Designing a minibinder against a PemK/MazF family toxin

The target is a bacterial PemK/MazF family toxin from a type II toxin-antitoxin system.

Target sequence: MKRGEIWTVAGGGDVTGKPRPAVILQHDAFDGTDSVTICAFTSDATDLPLFRIAVEPSPTNGLTSVSRLMVDKITTVSRRRLGQCIGQLSRADLHRLSQCAIVFLGLASS

Starting binder sequence: SLSPREKYEKYKKQAERAKKGELSYQELADLMVDMSALHIELKKNPTPENKKILKELKKVQKEFRPIFLEAN

Backbone model:
């Protein structure tokens, strides 16, 4: 798996039917750890509009409806919870995600 | 310390400067954080005045979002 890929994640919903999509955030050099750091999508209304990134569905990203990356809820899950790669976030959207994450995590300050 | 109304007026002015391309990356990032922190503050204490400020702030945030996302 590589940074920017979109994978289904079990346990964010029903293991058998409704896994939620998430973007792989960690650097590709760390592909082999037991856990994976991700940013999940939501369809829900947001309390932090500047830290949600709306992503339109496309054949390349594998999404079926407009979905919003939850930049304020970056999490780490067991690799075993990853199901299938459904696509890839565009270069532009991955850049937007990275910029918002830098700000949210306090990494933009000097 | 500034009141919520004073914070809003300050951040609205900075957002107008952002529209003109007058803010550095660090200033844009700081504004993004500052408006989000004010949003949280207003939601935690939803007086009638704070609800009004929040409605106004949401409009500023909507206009600011593409400025930050497209500039960087």

All structures and binding changes described here are a computational model's predictions, not experimental observations.

1. What happens when the binder takes two mutations, alanine 29 to threonine and methionine 32 to alanine? Ala29 grazes the target's Val103 and Ala108, while Met32 rests against its Leu50, Phe51, Cys100 and Val103. Prediction: The candidate is predicted to bind more weakly, and the starting sequence remains the working design. No reliable bound structure emerges. Losing methionine's reach across a hydrophobic patch is a plausible cause, but the two mutations cannot be separated.

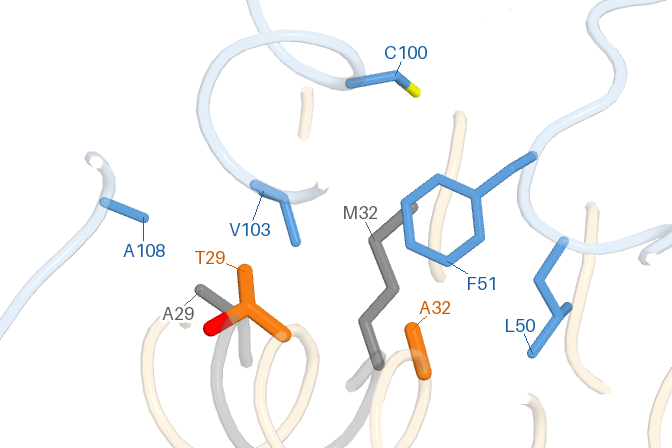
Methionine 32 to alanine and alanine 29 to threonine, with old side chains gray, new ones orange, and target residues including Leu50, Phe51 and Val103 blue. Dashes in these pictures mark polar contacts in a single prediction; the text counts only contacts that most of the models share.

2. The binder's Arg65, in helix 3, lies against target Leu50 and hydrogen-bonds to the backbone of target Pro49 and Arg52. What does arginine 65 to glutamine do? Prediction: Predicted affinity rises sharply, and this becomes the working design. Gln65 keeps those contacts and adds a hydrogen bond to the Leu50 backbone. Its shorter, neutral amide can both donate and accept hydrogen bonds, which probably suits this stretch of backbone.

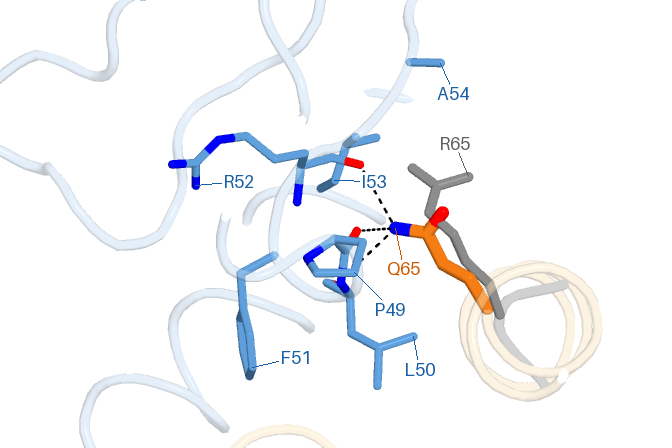
Arginine 65 to glutamine, beside target Pro49, Leu50 and Arg52.

3. How does the binder fare with tyrosine 25 to serine plus glutamine 65 to tyrosine? Tyr25 hydrogen-bonds to target Gln99, and Gln65 makes the backbone bonds just described. Prediction: Binding is predicted to be much weaker, so neither mutation stays. The binder cannot be placed with confidence. A bulky ring probably cannot reproduce glutamine's bonding, though losing Tyr25 may also matter.

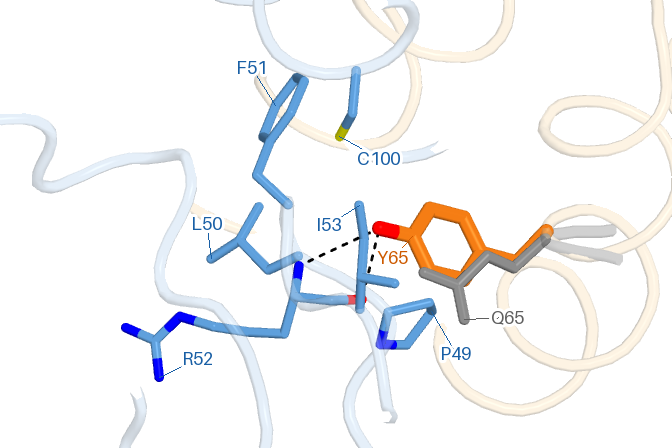
Glutamine 65 to tyrosine, near target Pro49, Leu50 and Arg52.

4. Binder Val33 brushes target Val103, and binder Glu70 forms a salt bridge with target Arg96. What follows from valine 33 to isoleucine with glutamate 70 to asparagine? Prediction: Predicted affinity is about the same, and the working design stands. Ile33 sits more fully against Val103, while Asn70 hydrogen-bonds to Arg96. Both mutations may be neutral, or their effects may cancel.

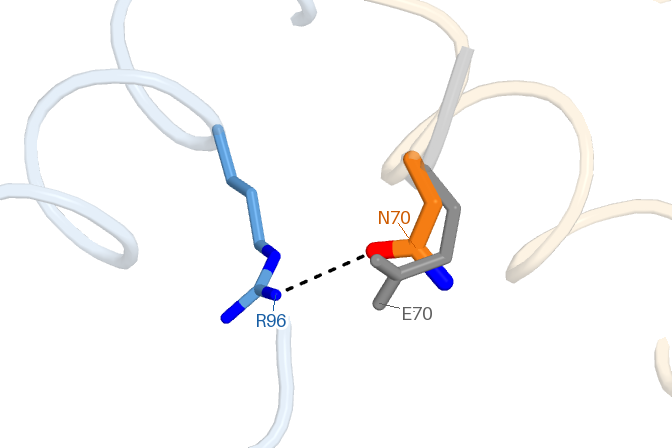
Glutamate 70 to asparagine, with target Arg96.

5. What about histidine 39 to lysine together with glutamine 65 to isoleucine? The binder's His39 leans on target Pro49, in the loop whose backbone Gln65 engages. Prediction: Predicted affinity falls steeply, and the pair is dropped. There is no dependable bound structure to inspect. Isoleucine's side chain cannot hydrogen-bond, a likely cost, but the lysine could share the blame.

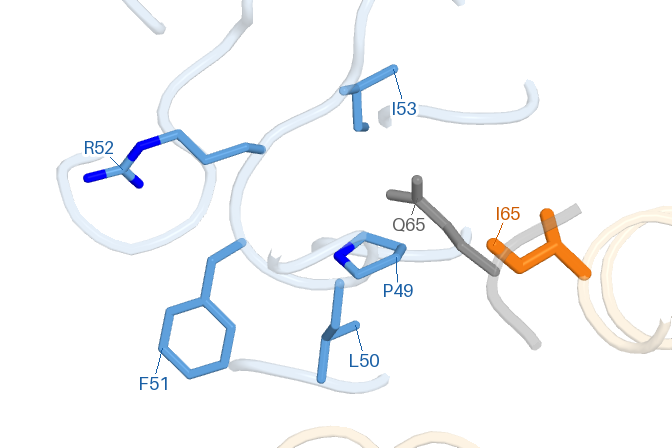
Glutamine 65 to isoleucine, alongside target Pro49, Leu50 and Arg52.

6. The binder's small Ala29 only just reaches target Val103 and Ala108. What is the effect of alanine 29 to leucine? Prediction: This candidate is expected to bind more weakly and is set aside. Leu29 settles against Val103, but binder Phe68 loses contact with target Gln99 and Val103. The larger side chain may gain its place at Phe68's expense.

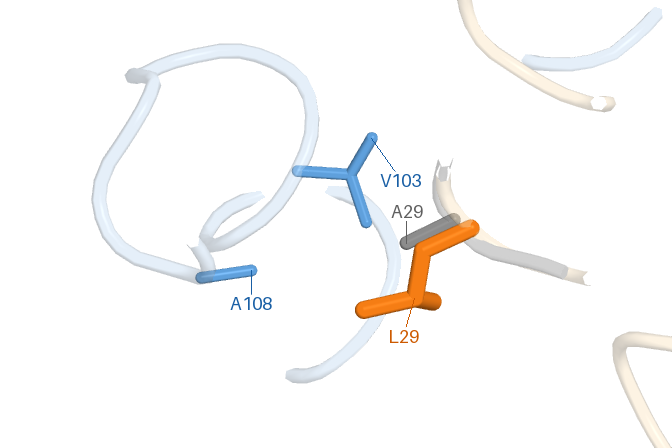
Alanine 29 to leucine, near target Val103 and Ala108.

7. Binder Leu69 lies along target Arg96. How does leucine 69 to isoleucine turn out? Prediction: Predicted affinity falls a long way, so leucine stays. Ile69 still touches Arg96 and binder Gln61 gains contact with target Pro49, but binder Glu70 loses its salt bridge to Arg96. Isoleucine branches closer to the backbone, and that difference in shape may shift how helix 3 sits.

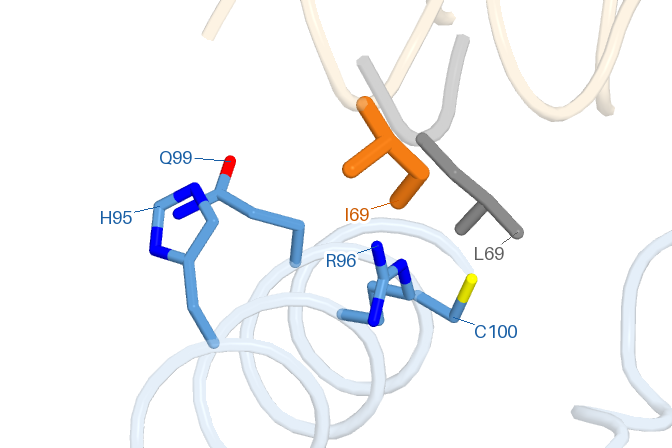
Leucine 69 to isoleucine, with target His95, Arg96, Gln99 and Cys100.

8. What comes of phenylalanine 64 to methionine plus glutamate 70 to proline? The binder's Phe64 contacts target Leu50, and its Glu70 pairs with target Arg96. Prediction: The candidate is predicted to bind more weakly and is not kept. Met64 has no stable target contact, Pro70 only skims target His95 and Arg96, and binder Gln65 lets go of Leu50, although some contacts form elsewhere. Proline may distort helix 3, but neither mutation is tested alone.

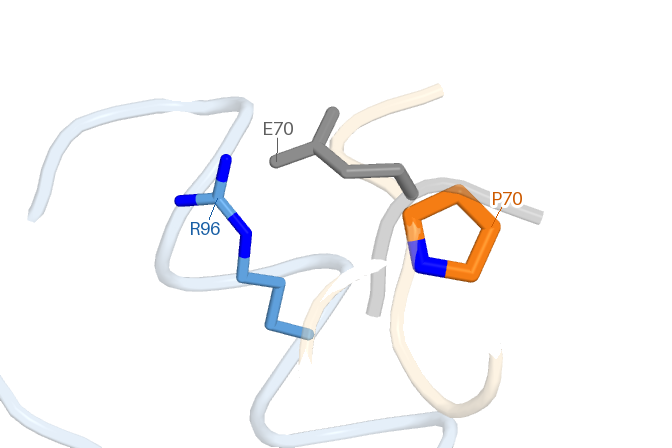
Glutamate 70 to proline, next to target Arg96.

9. Binder Gln26 lightly touches Ala108 and Ser109 in the target's tail. Does glutamine 26 to serine matter? Prediction: Predicted affinity holds roughly level, and the working design is unchanged. Ser26 grazes target Ser110 instead, apparently trading one marginal contact for another.

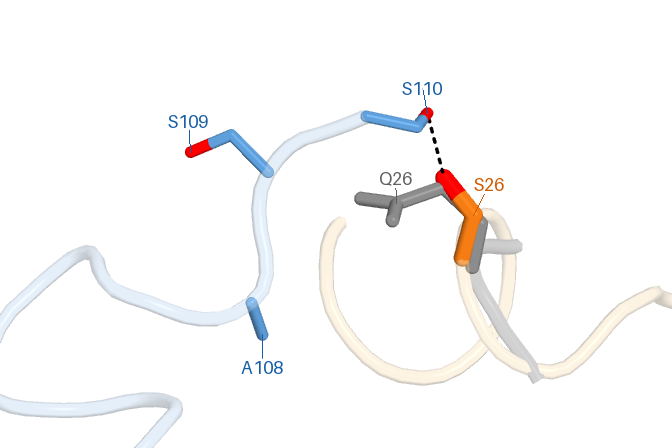
Glutamine 26 to serine, by target Ala108, Ser109 and Ser110.

10. How do methionine 32 to leucine and asparagine 72 to tyrosine work together? Binder Met32 spans the hydrophobic patch, while binder Asn72 touches target His95 and Gln99 and makes a backbone hydrogen bond to His95. Prediction: Predicted affinity falls, and both are discarded. Leu32 misses target Cys100, Tyr72 retains only the backbone bond, and binder Phe64 leaves target Leu50. Poorer packing at either mutated site could be responsible.

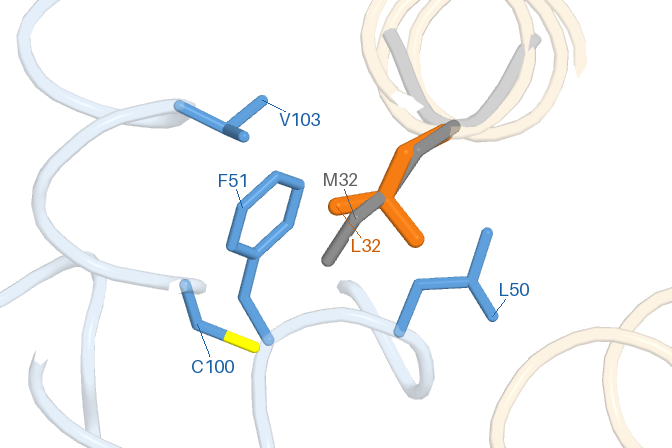
Methionine 32 to leucine, among target Leu50, Phe51, Cys100 and Val103.

11. Binder Lys43 forms a salt bridge with target Asp47. What does lysine 43 to tyrosine bring? Prediction: Modelled binding is essentially unchanged, and lysine remains. Tyr43 hardly reaches Asp47, binder His39 now contacts that residue, and binder Met32 loses target Val103. The salt bridge seems dispensable, or its loss is offset.

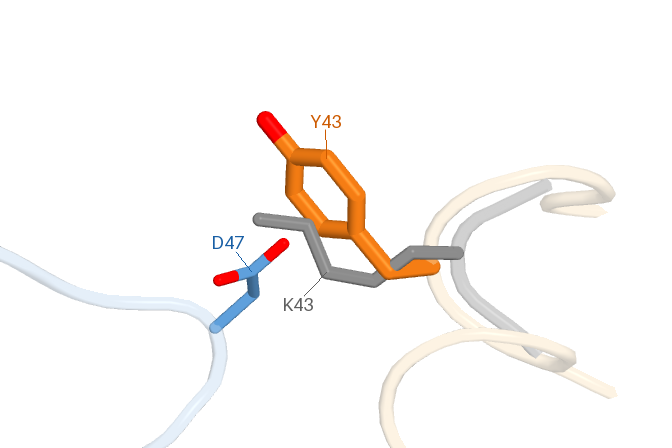
Lysine 43 to tyrosine, with target Asp47.

12. What does glutamine 26 to tyrosine do, where the binder brushes target Ala108 and Ser109? Prediction: The candidate is predicted to bind about as tightly as the working design and is not adopted. Tyr26 lies against target Ala108, Ser109 and Ser110. Chain ends are often mobile, which may explain why neither serine nor tyrosine makes a difference here.

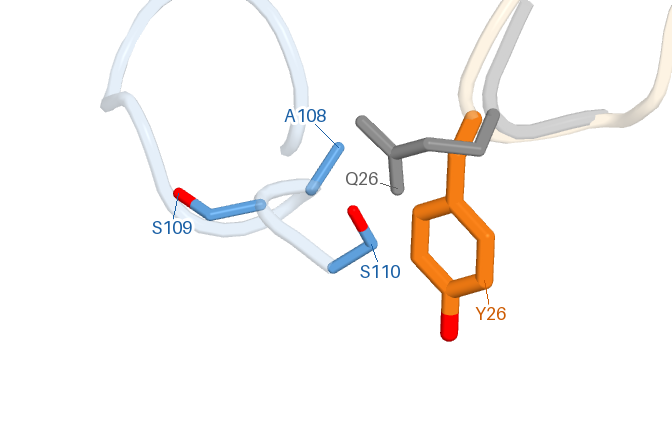
Glutamine 26 to tyrosine, beside target Ala108, Ser109 and Ser110.

13. Binder Glu70 pairs its charge with target Arg96. How does glutamate 70 to tryptophan compare? Prediction: Weaker binding is predicted, and the mutation is left behind. Trp70 rests against Arg96 but cannot form a salt bridge, suggesting that a polar partner serves better at this position than a large ring.

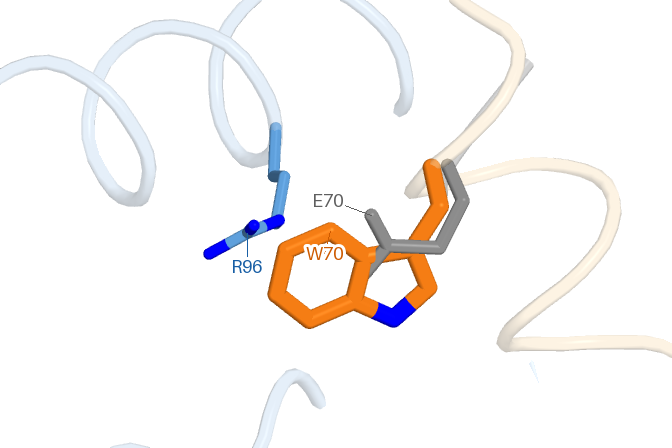
Glutamate 70 to tryptophan, near target Arg96.

14. With binder Leu69 lying against target Arg96, what results from leucine 69 to aspartate? Prediction: The candidate is predicted to bind far more weakly and is rejected. Asp69 touches Arg96 without forming a salt bridge. Binder Glu70 loses its own bridge, and binder Gln65 loses its bond to the target's Leu50 backbone. As with isoleucine, the likely lesson is that leucine's particular shape helps seat the helix.

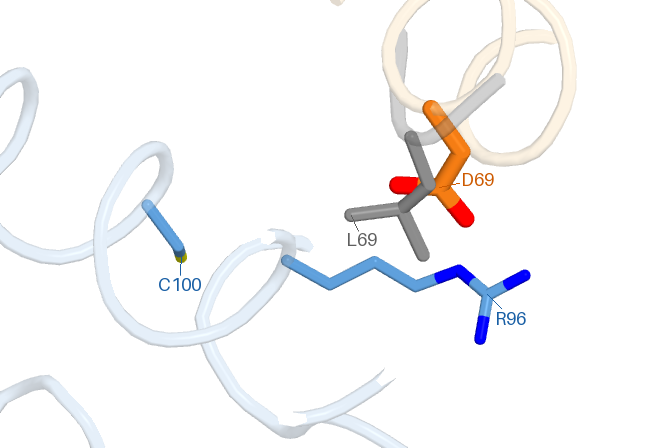
Leucine 69 to aspartate, with target Arg96 and Cys100.

15. The binder's last residue, Asn72, contacts target His95 and Gln99, with a backbone hydrogen bond to His95. What about asparagine 72 to leucine? Prediction: Predicted affinity falls, so asparagine is retained. Leu72 touches the same residues but lacks the hydrogen bond. Tyrosine in candidate 10 keeps the bond and loses the packing, so asparagine may be favored for allowing both.

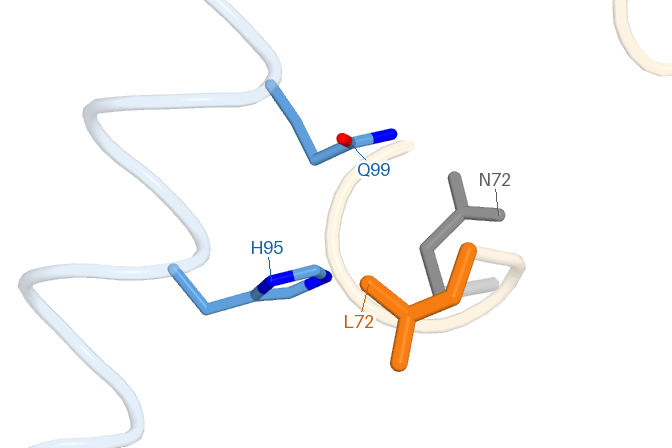
Asparagine 72 to leucine, beside target His95 and Gln99.

16. Binder Gln65 bonds to the backbone of target Pro49, Leu50 and Arg52. What happens with glutamine 65 to glycine? Prediction: There is a large fall in predicted affinity, and glutamine stays. Gly65 makes only glancing contact with Leu50, the hydrogen bonds vanish, and binder Glu70 loses its salt bridge to target Arg96. This single mutation points to the value of the amide, though glycine may also loosen the helix.

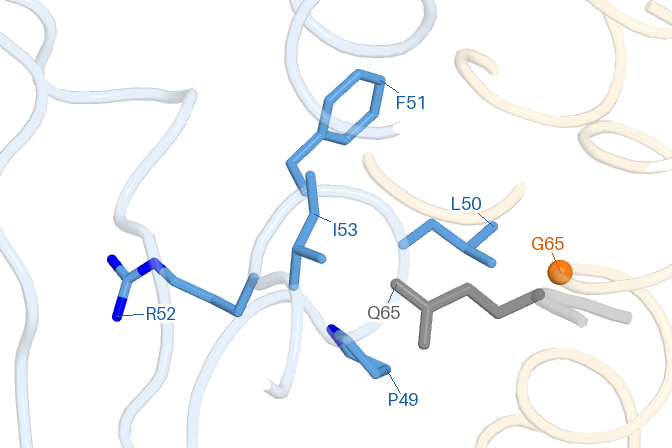
Glutamine 65 to glycine, near target Pro49, Leu50 and Arg52.

17. What is the result of histidine 39 to tryptophan with glutamate 70 to asparagine? Binder His39 touches target Pro49, and binder Glu70 bridges to target Arg96. Prediction: The candidate is predicted to bind more tightly and becomes the working design. Trp39 covers target Leu48 and Pro49 and hydrogen-bonds to target Asp47, while Asn70 hydrogen-bonds to Arg96. Binder Ser36 gains target Phe51, although binder Met32 loses target Cys100 and Val103 and binder Lys43 loses its salt bridge. The neutral result of candidate 4, which also has Asn70, suggests a benefit from the larger ring, but no candidate isolates either mutation.

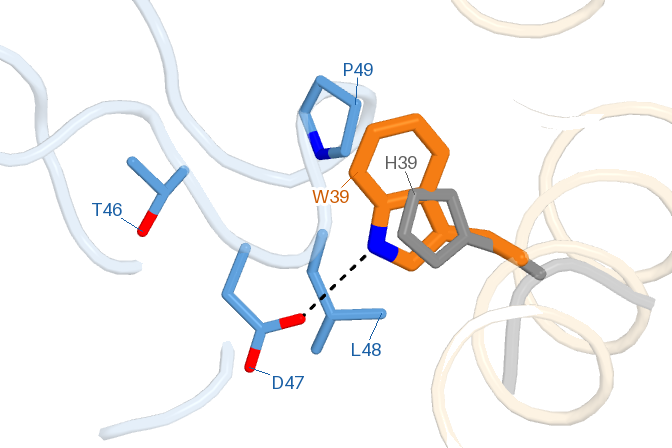
Histidine 39 to tryptophan, with target Asp47, Leu48 and Pro49.

Candidate 17 is the best overall and is predicted to bind far more tightly than the start. It carries histidine 39 to tryptophan, arginine 65 to glutamine and glutamate 70 to asparagine.

Final binder sequence: SLSPREKYEKYKKQAERAKKGELSYQELADLMVDMSALWIELKKNPTPENKKILKELKKVQKEFQPIFLNAN

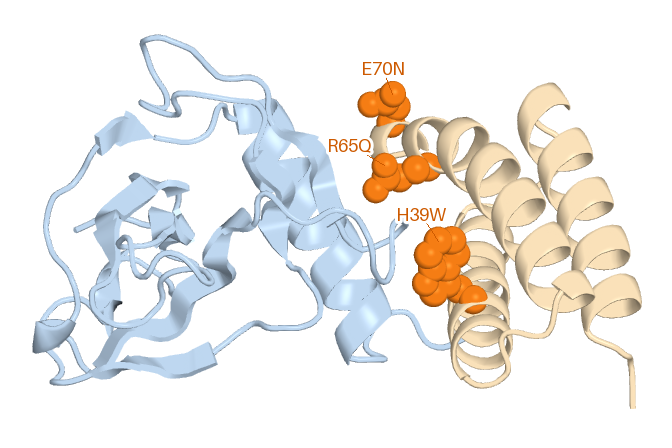
The final complex, with the target pale blue, the binder pale orange and side chains that differ from the start as orange spheres.

The predictions favor a binder that grips the target's loop from Asp47 to Phe51. The clearest preference is glutamine at binder position 65, bonding to the backbone of target Pro49, Leu50 and Arg52. Nearby, the binder's hydrophobic Met32, Met35 and Ile40 together cover target Leu48, Leu50 and Phe51. Tryptophan at binder position 39 adds packing and a hydrogen bond, and is favored in combination with Asn70. Facing the target's helix from His95 to Val103, the favored binder has aromatic Phe68, leucine at 69, a polar partner for target Arg96 at 70 and asparagine at 72. Binder positions 26 and 43 tolerate the mutations tried.

The predictions disfavor replacing the binder's Gln65 or Leu69, and placing leucine at 29 or 72 or tryptophan at 70. Less certainly, because they come in paired mutations, they also disfavor replacing its Met32 or putting proline in helix 3.